Designing a minibinder against a bacterial thioesterase-like protein

The starting design was a 75-residue minibinder that set a helix, three strands and a terminal loop against its target, a bacterial protein with a fluoroacetyl-CoA-specific thioesterase-like domain. All structures and binding outcomes here were computed, not measured.

Target sequence: MEKPTEYTLTWEVTDEMTAKRIGSAGSKILSTPNMVALMEGAALELAKAYLDEGMTTVGAEIHCRHLAPTPVGMKVSATARLRSIERRKMWFDLEVFDEKGKCGEGSHLRIMVTPKGIQDKAGQ

Starting binder sequence: QSYEGFSEEEIAAILEDIKEIFREIMREEYGEDDVELEAEVDLVQDGVLFGTVRATSEDGREYFFFFAVDYNPLN

Folding the sequences together gives this model.
């Protein structure tokens, strides 16, 4: 059985996902930090196919180029593609598209970990 | 601070575990011992907690990380 090598996560941009500015009209577009969150979420989901029970991943590096604005109400999708696995390190390539085209890209490093504190409490 | 689906106590426990994970990463991958760690959740979406970690080394060098974890008390 073949494991997936890509995963797409789609959000609808909400007001909570926009940049806020003091003393000026607020931006009604997806903020860069929330584009990063979408990218990380896509990679998190893809990584699950490669984990043993009790394992998860955490992000350690992210590169994001925010190429175009996405307004509130528009759908935006991040596709993570697995580039490589070396021991516990998983590298991903990311592309982000909205309804008007490509709006972001980047790369991401996730590290496979076995969290003892969270796992021990959940396993009681 | 709380988010939908998580109590303040749950958030605090998750952040402490995240900090310990990053302490190990700093030691193993970056060669930085004895870092000071700060972590916070910035967004909760579809059961995933998104946040940031700041690590400060003894000589003042700062590292910033973004994390996304699928925390479920049943996992």
């Amino acid at each position: 059985m073949e494991k997936p090598t890509e995963y797409t996560l789609t959000w609808e941009v909400t007001d909570e996902m926009t940049a806020k500015r003091i003393g000026s009209a607020g931006s009604k577009i997806l903020s860069t930090p929330n584009m990063v969150a979408l990218m990380e979420g896509a990679a998190l989901e893809l990584a699950k196919a490669y984990l043993d029970e009790g394992m998860t991943t955490v992000g350690a590096e992210i590169h994001c180029r925010h190429l175009a604005p996405t307004p509130v109400g528009m759908k935006v999708s991040a596709t993570a593609r697995l580039r490589s696995i070396e021991r516990r390190k998983m590298w991903f390539d990311l592309e982000v598209f909205d309804e008007k085209g490509k709006c972001g890209e980047g790369s991401h490093l996730r590290i496979m970990v076995t969290p003892k504190g969270i796992q021990d409490k959940a396993g009681q | 601070q709380s988010y939908e689906g998580f109590s303040e106590e749950e958030i605090a426990a998750i952040l402490e575990d995240i900090k310990e994970i990053f302490r190990e990463i700093m030691r193993e991958e970056y060669g930085e011992d004895d870092v000071e760690l700060e972590a916070e959740v910035d967004l909760v979406q579809d059961g995933v907690l998104f946040g940031t970690v700041r690590a400060t080394s003894e000589d003042g060098r700062e590292y910033f990380f973004f994390f996304a974890v699928d925390y479920n008390p049943l996992n």

The binder's helix lay against target Val58, Ile111, Val113, Pro115 and Ile118. Its first two strands covered target Trp11, Ala37, Gly41 and Leu44, while the backbone of the third hydrogen-bonded to target Glu40 and Arg110. Each variant below carried mutations in the best binder so far, called the parent.

1. D70V replaced a loop aspartate that formed a salt bridge with target Lys48 but sat near the like-charged target Glu45. The mutation was predicted to weaken binding. No reliable pose emerged, though losing the salt bridge may have cost more than easing the repulsion gained.

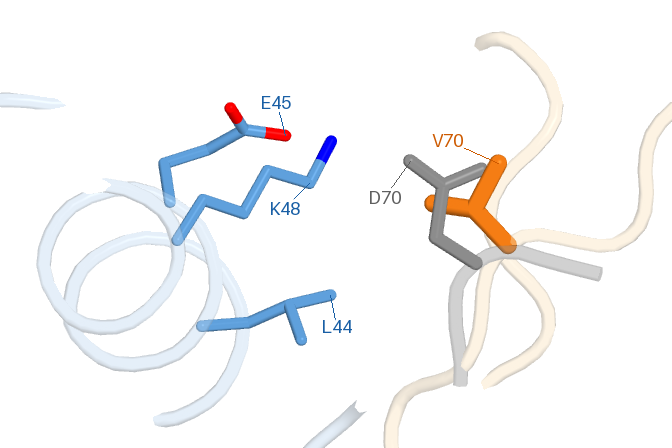
D70V near target Leu44, Glu45 and Lys48, with the old side chain gray, the new one orange and target residues blue. Throughout, dashed lines are the polar contacts of just the one model drawn; a bond that most other predictions lack is treated as absent in the text.

2. A68Q changed a third-strand alanine that rested on target Glu40 and made backbone hydrogen bonds to target Glu40 and Arg110. Predicted binding weakened. The variant could not be placed with confidence; a longer side chain may have kept the strand from approaching closely.

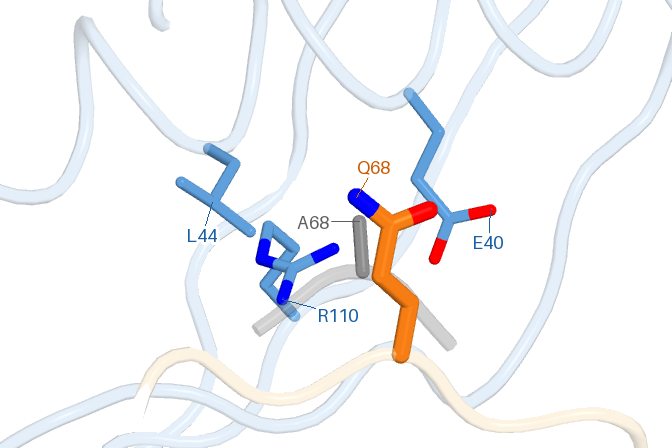
A68Q beside target Glu40, Leu44 and Arg110.

3. N75S shortened the binder's last residue, which only grazed target Gln119. Binding was predicted to stay about the same, and the parent was kept. The new pose was uncertain, but the asparagine had offered little contact to lose.

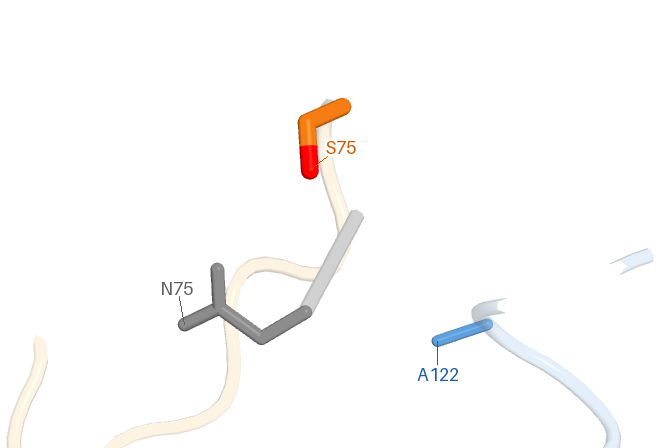
N75S near target Ala122, overlaid on the parent's pose.

4. L43R+F66Y altered a first-strand leucine lying against target Trp11 and a third-strand phenylalanine touching target Val36 and Ile62. The pair was predicted to weaken binding and gave no dependable pose. Both mutations brought polar groups to hydrophobic contacts, and this variant could not separate their effects.

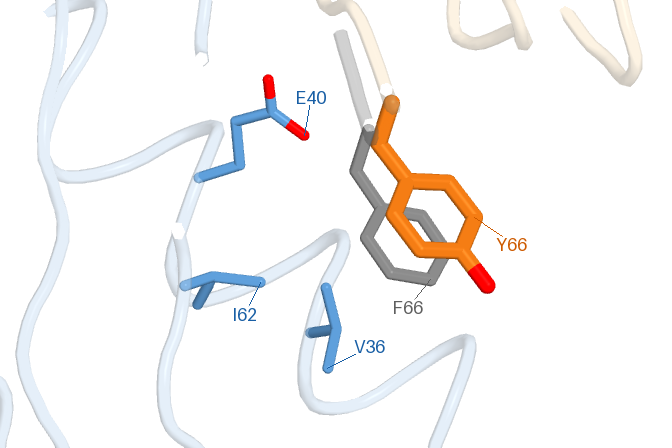
F66Y among target Val36, Glu40 and Ile62.

5. A68L put leucine in place of the alanine beside target Glu40 and Arg110. The prediction was weaker binding, with no settled placement. Since polar glutamine and nonpolar leucine fared alike, size seemed a likelier cause than polarity.

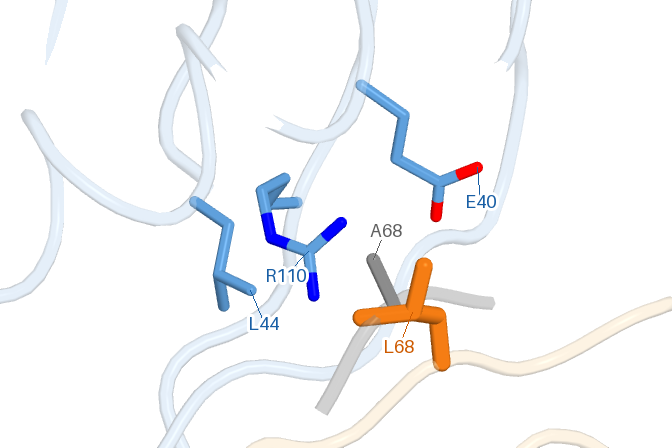
A68L with target Glu40, Leu44 and Arg110.

6. F22K exchanged a helix phenylalanine resting on target Val58 for lysine. Predicted binding hardly moved, so the parent stayed. Lysine still touched target Val58 and added a hydrogen bond to the backbone of target Gly59, while contacts shifted along the binder's third strand and loop. The new bond may have merely offset the loss of the ring.

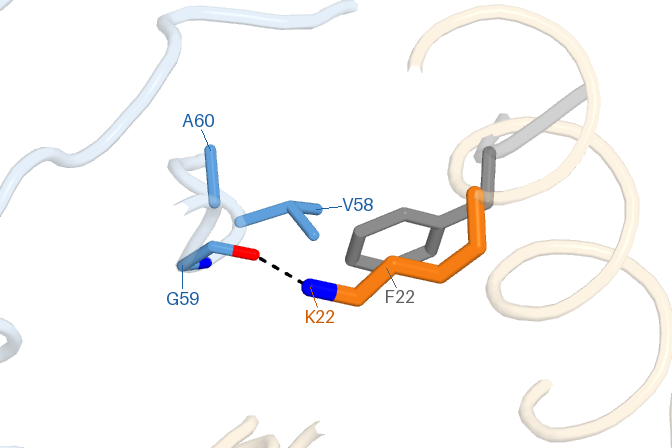
F22K beside target Val58, Gly59 and Ala60.

7. F66V removed the strand ring that contacted target Val36 and Ile62. This left predicted binding essentially unchanged and was not carried forward. Valine kept target Ile62 and traded target Val36 for Glu40, suggesting that a ring was not essential here.

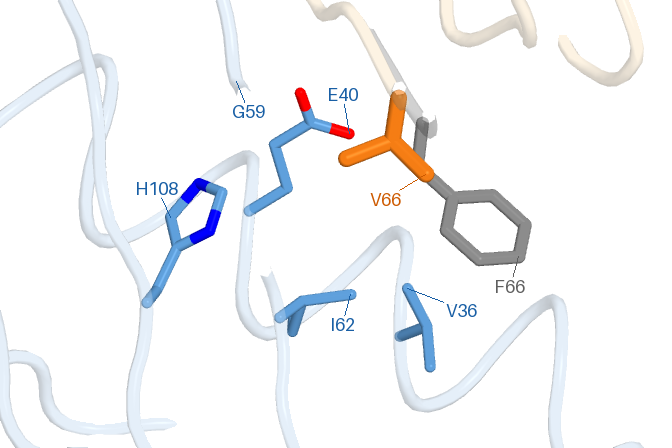
F66V among target Val36, Glu40, Gly59, Ile62 and His108.

8. N75L made the terminal residue, which brushed target Gln119, hydrophobic. No appreciable change in binding was predicted, and the parent remained. The pose was unresolved, but the similar results for serine and leucine suggested that this position mattered little.

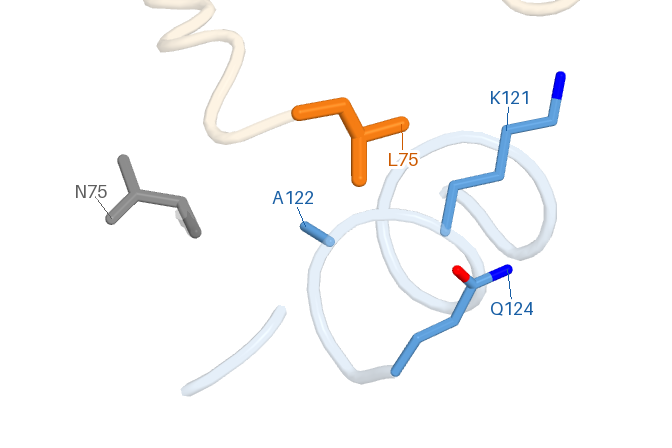
N75L near target Lys121, Ala122 and Gln124, superimposed on the parent's pose.

9. F67A+A68L changed adjacent strand residues whose backbones both bonded to target Glu40, with binder Ala68 also bonding to target Arg110. Together they were predicted to weaken binding, and no trustworthy pose was found. Removing the neighboring ring evidently did not rescue leucine at position 68.

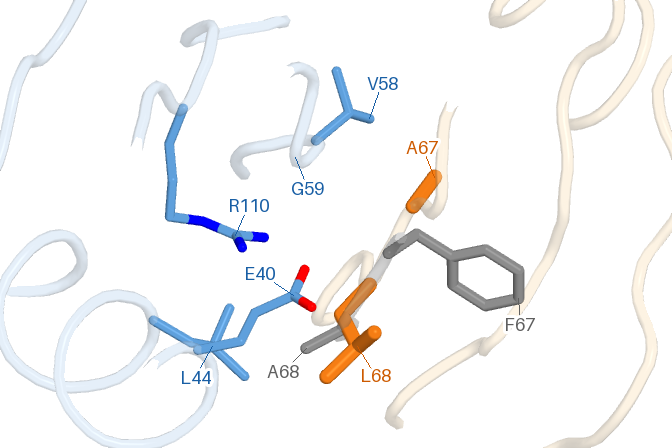
F67A+A68L near target Glu40, Leu44, Val58, Gly59 and Arg110.

10. L43R, now alone, replaced the leucine against target Trp11. Modelled binding weakened, showing that this mutation could account for variant 4 without F66Y. New contacts could not be assigned, but charged arginine probably suited this patch less well than compact, nonpolar leucine.

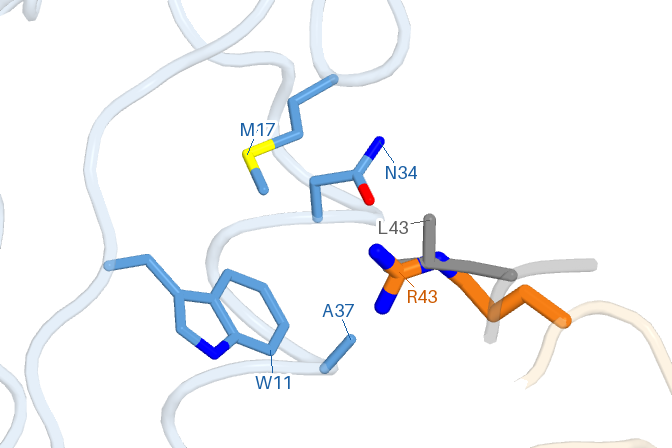
L43R near target Trp11, Met17, Asn34 and Ala37.

11. F65H substituted histidine for a third-strand phenylalanine lying on target Ala60. Binding was predicted to be much the same, and the parent was retained. Histidine hydrogen-bonded to the backbone of target Ala60, and binder Glu24 gained a salt bridge with target Arg88. These polar contacts may have roughly balanced the lost packing.

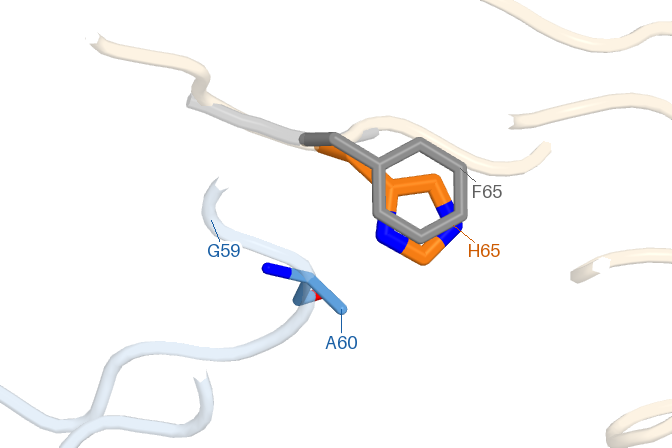
F65H beside target Gly59 and Ala60.

12. A68R introduced a positive charge where alanine had nestled against target Glu40. It was predicted to weaken binding. No convincing pose resulted, and any attraction to the glutamate was presumably outweighed by arginine's bulk.

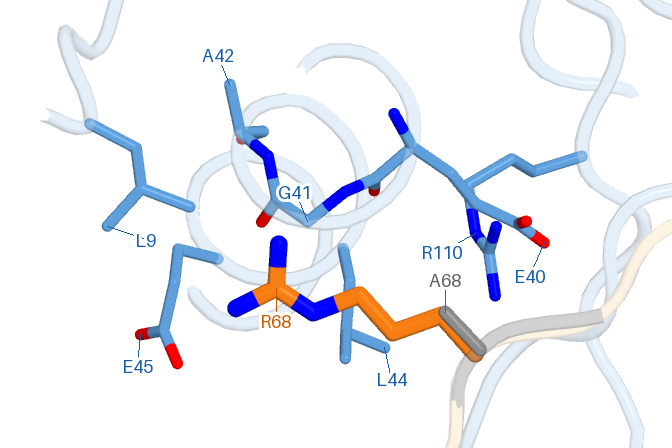
A68R laid onto the parent's pose, near target Glu40, Gly41, Leu44, Glu45 and Arg110.

13. A68F+D70A placed a ring at the strand position next to target Glu40 and removed the aspartate paired with target Lys48. Computed binding weakened, and the placement was unreliable. Crowding and a lost salt bridge were both plausible causes, but their shares could not be separated.

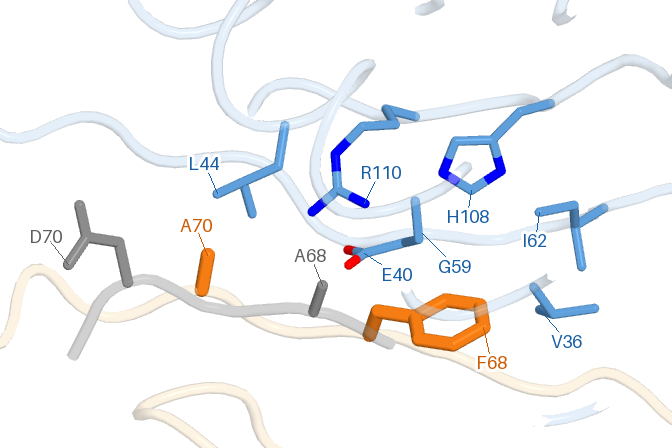
A68F+D70A with target Val36, Glu40, Leu44, Ile62 and Arg110.

14. F22Y added a hydroxyl to the helix ring resting on target Val58. This was predicted to strengthen binding greatly, and the variant became the parent. Tyrosine kept that contact and hydrogen-bonded to the backbone of target Gly59. Elsewhere, binder Tyr71 gained contact with target Thr56 and Pro115, and binder Leu43 with target Glu16. Lysine had reached the same backbone without benefit, so the advantage probably lay in combining the bond with a rigid aromatic ring, which gives up less freedom when held in place.

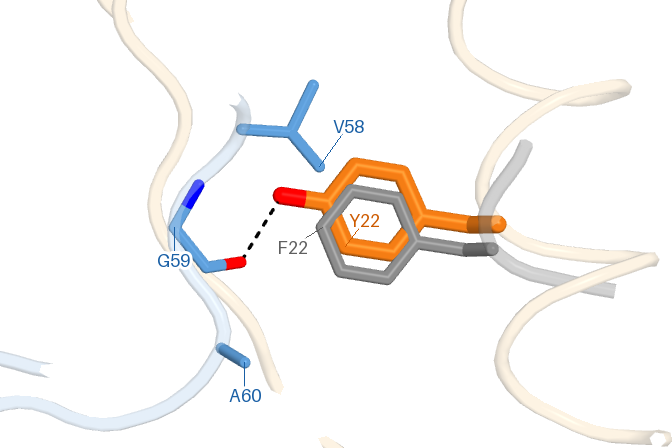
F22Y beside target Val58, Gly59 and Ala60.

15. D17L replaced a helix aspartate that, in the new parent, hydrogen-bonded to the backbone of target Gly117. Predicted binding strengthened, and the mutation was carried forward. Leucine lay against target Pro115 and Gln119, while binder Ile21 shifted from target Pro115 to Ile118. A nonpolar side chain apparently suited this target helix better than a carboxylate, which is costly to withdraw from water.

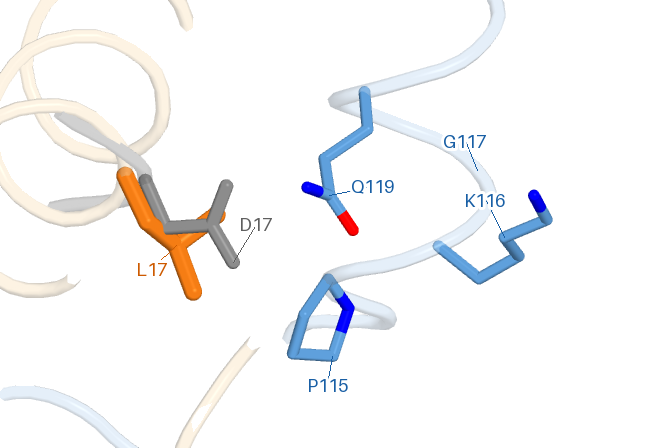
D17L near target Pro115, Lys116, Gly117 and Gln119.

16. F66Y+V69F changed the ring touching target Val36 and Ile62 and a valine on the same strand that scarcely reached target Leu44, Thr57 and Val58. The pair was predicted to strengthen binding, and both mutations joined the parent. Binder Tyr66 kept the old ring's partners, while binder Phe69 settled against target Val58. Fuller packing at position 69 was a plausible reason, although neither mutation was tested alone.

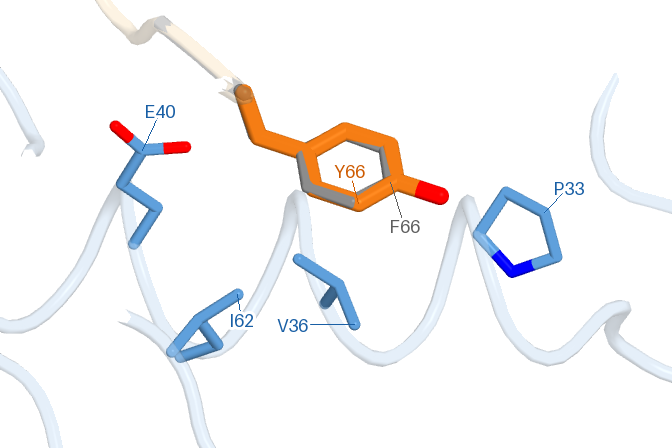
F66Y among target Pro33, Val36, Glu40 and Ile62.

17. E20W+E24D altered two helix glutamates, the first touching target Ala122 and the second forming a salt bridge with target Arg88. Weaker binding was predicted, so the parent stood. Both contacts survived, and binder Asp24 also reached target Lys121 and Ile118. However, binder Phe69 left target Val58, and binder Tyr71 left target Pro115. Those losses may have mattered, since the local contacts did not explain the result.

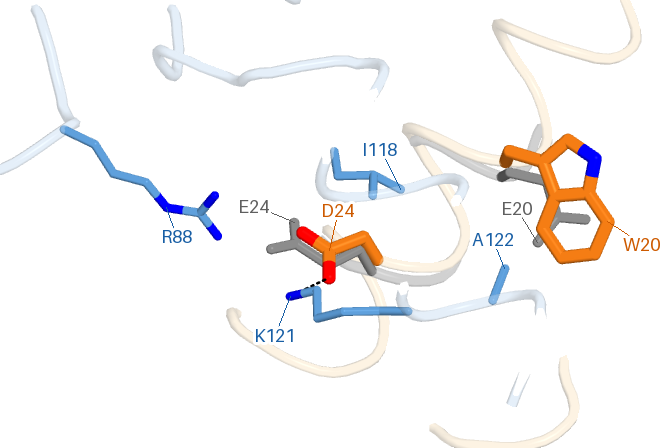
E20W+E24D near target Arg88, Ile118, Lys121 and Ala122.

18. Y22F+F69V restored the starting residues at two positions contacting target Val58, where the tyrosine also bonded to target Gly59. The reversal was predicted to weaken binding sharply. Binder Phe22 touched target Gly59 without a hydrogen bond, and binder Val69 made only glancing contacts. Variant 14 suggested a substantial role for the lost hydroxyl, but the smaller residue at position 69 may also have contributed.

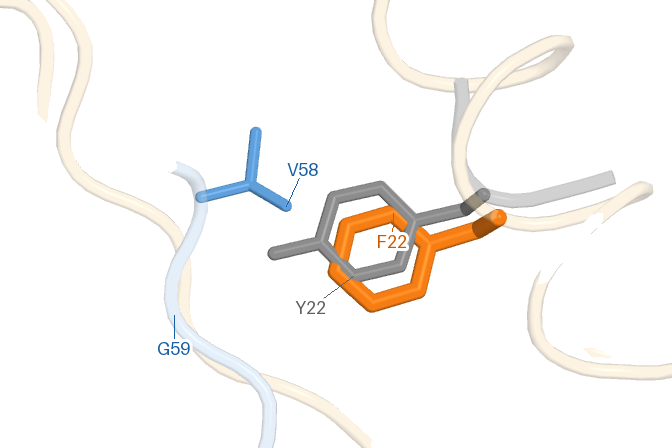
Y22F beside target Val58 and Gly59.

19. L17H put histidine in place of the helix leucine that now rested on target Gln119. Predicted binding weakened greatly. Histidine touched target Pro115, Gly117 and Ile118, but binder Glu20, Ile21 and Phe69 lost their respective contacts with target Ala122, Ile118 and Val58. The polar ring may have displaced the helix and loosened the surrounding packing.

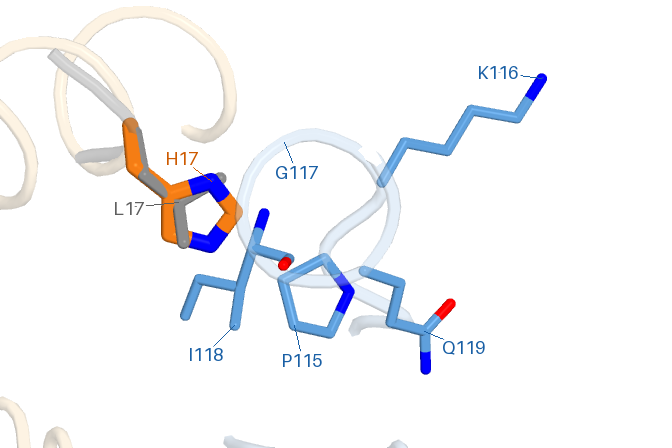
L17H near target Pro115, Lys116, Gly117, Ile118 and Gln119.

The best design overall was variant 16, carrying D17L+F22Y+F66Y+V69F. Its interface was modelled with confidence, and it was predicted to bind far more strongly than the starting design.

Final binder sequence: QSYEGFSEEEIAAILELIKEIYREIMREEYGEDDVELEAEVDLVQDGVLFGTVRATSEDGREYFFYFAFDYNPLN

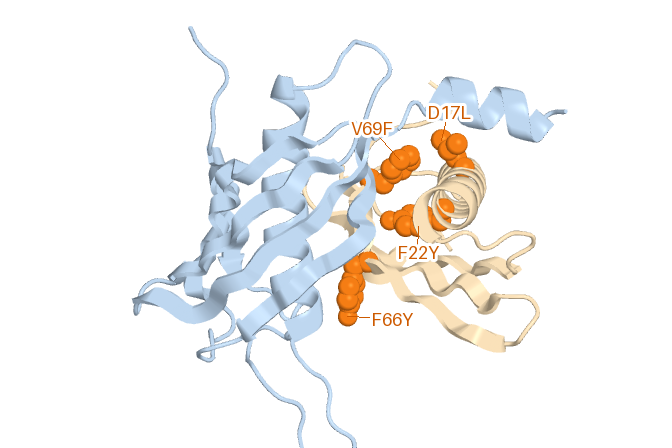
The final complex, with the target pale blue, the binder pale orange and side chains that differ from the start as orange spheres.

Against this target, the predictions favored hydrophobic packing around target Val58 together with a hydrogen bond to the backbone of target Gly59. Tyrosine at binder position 22 supplied both, with binder Ile21 and Phe69 sharing the patch. They also favored leucine over aspartate or histidine at binder position 17, and binder Tyr66 and Phe69 as a pair. Binder positions 65, 66 and 75 tolerated the single substitutions tried.

The predictions further favored keeping a small alanine at binder position 68, where the backbone met target Glu40 and Arg110, a nonpolar leucine at 43 against target Trp11, and an aspartate at 70 beside target Lys48. The binder changes to avoid were bulk at 68, arginine at 43, loss of the acid at 70, histidine at 17 and the E20W+E24D combination.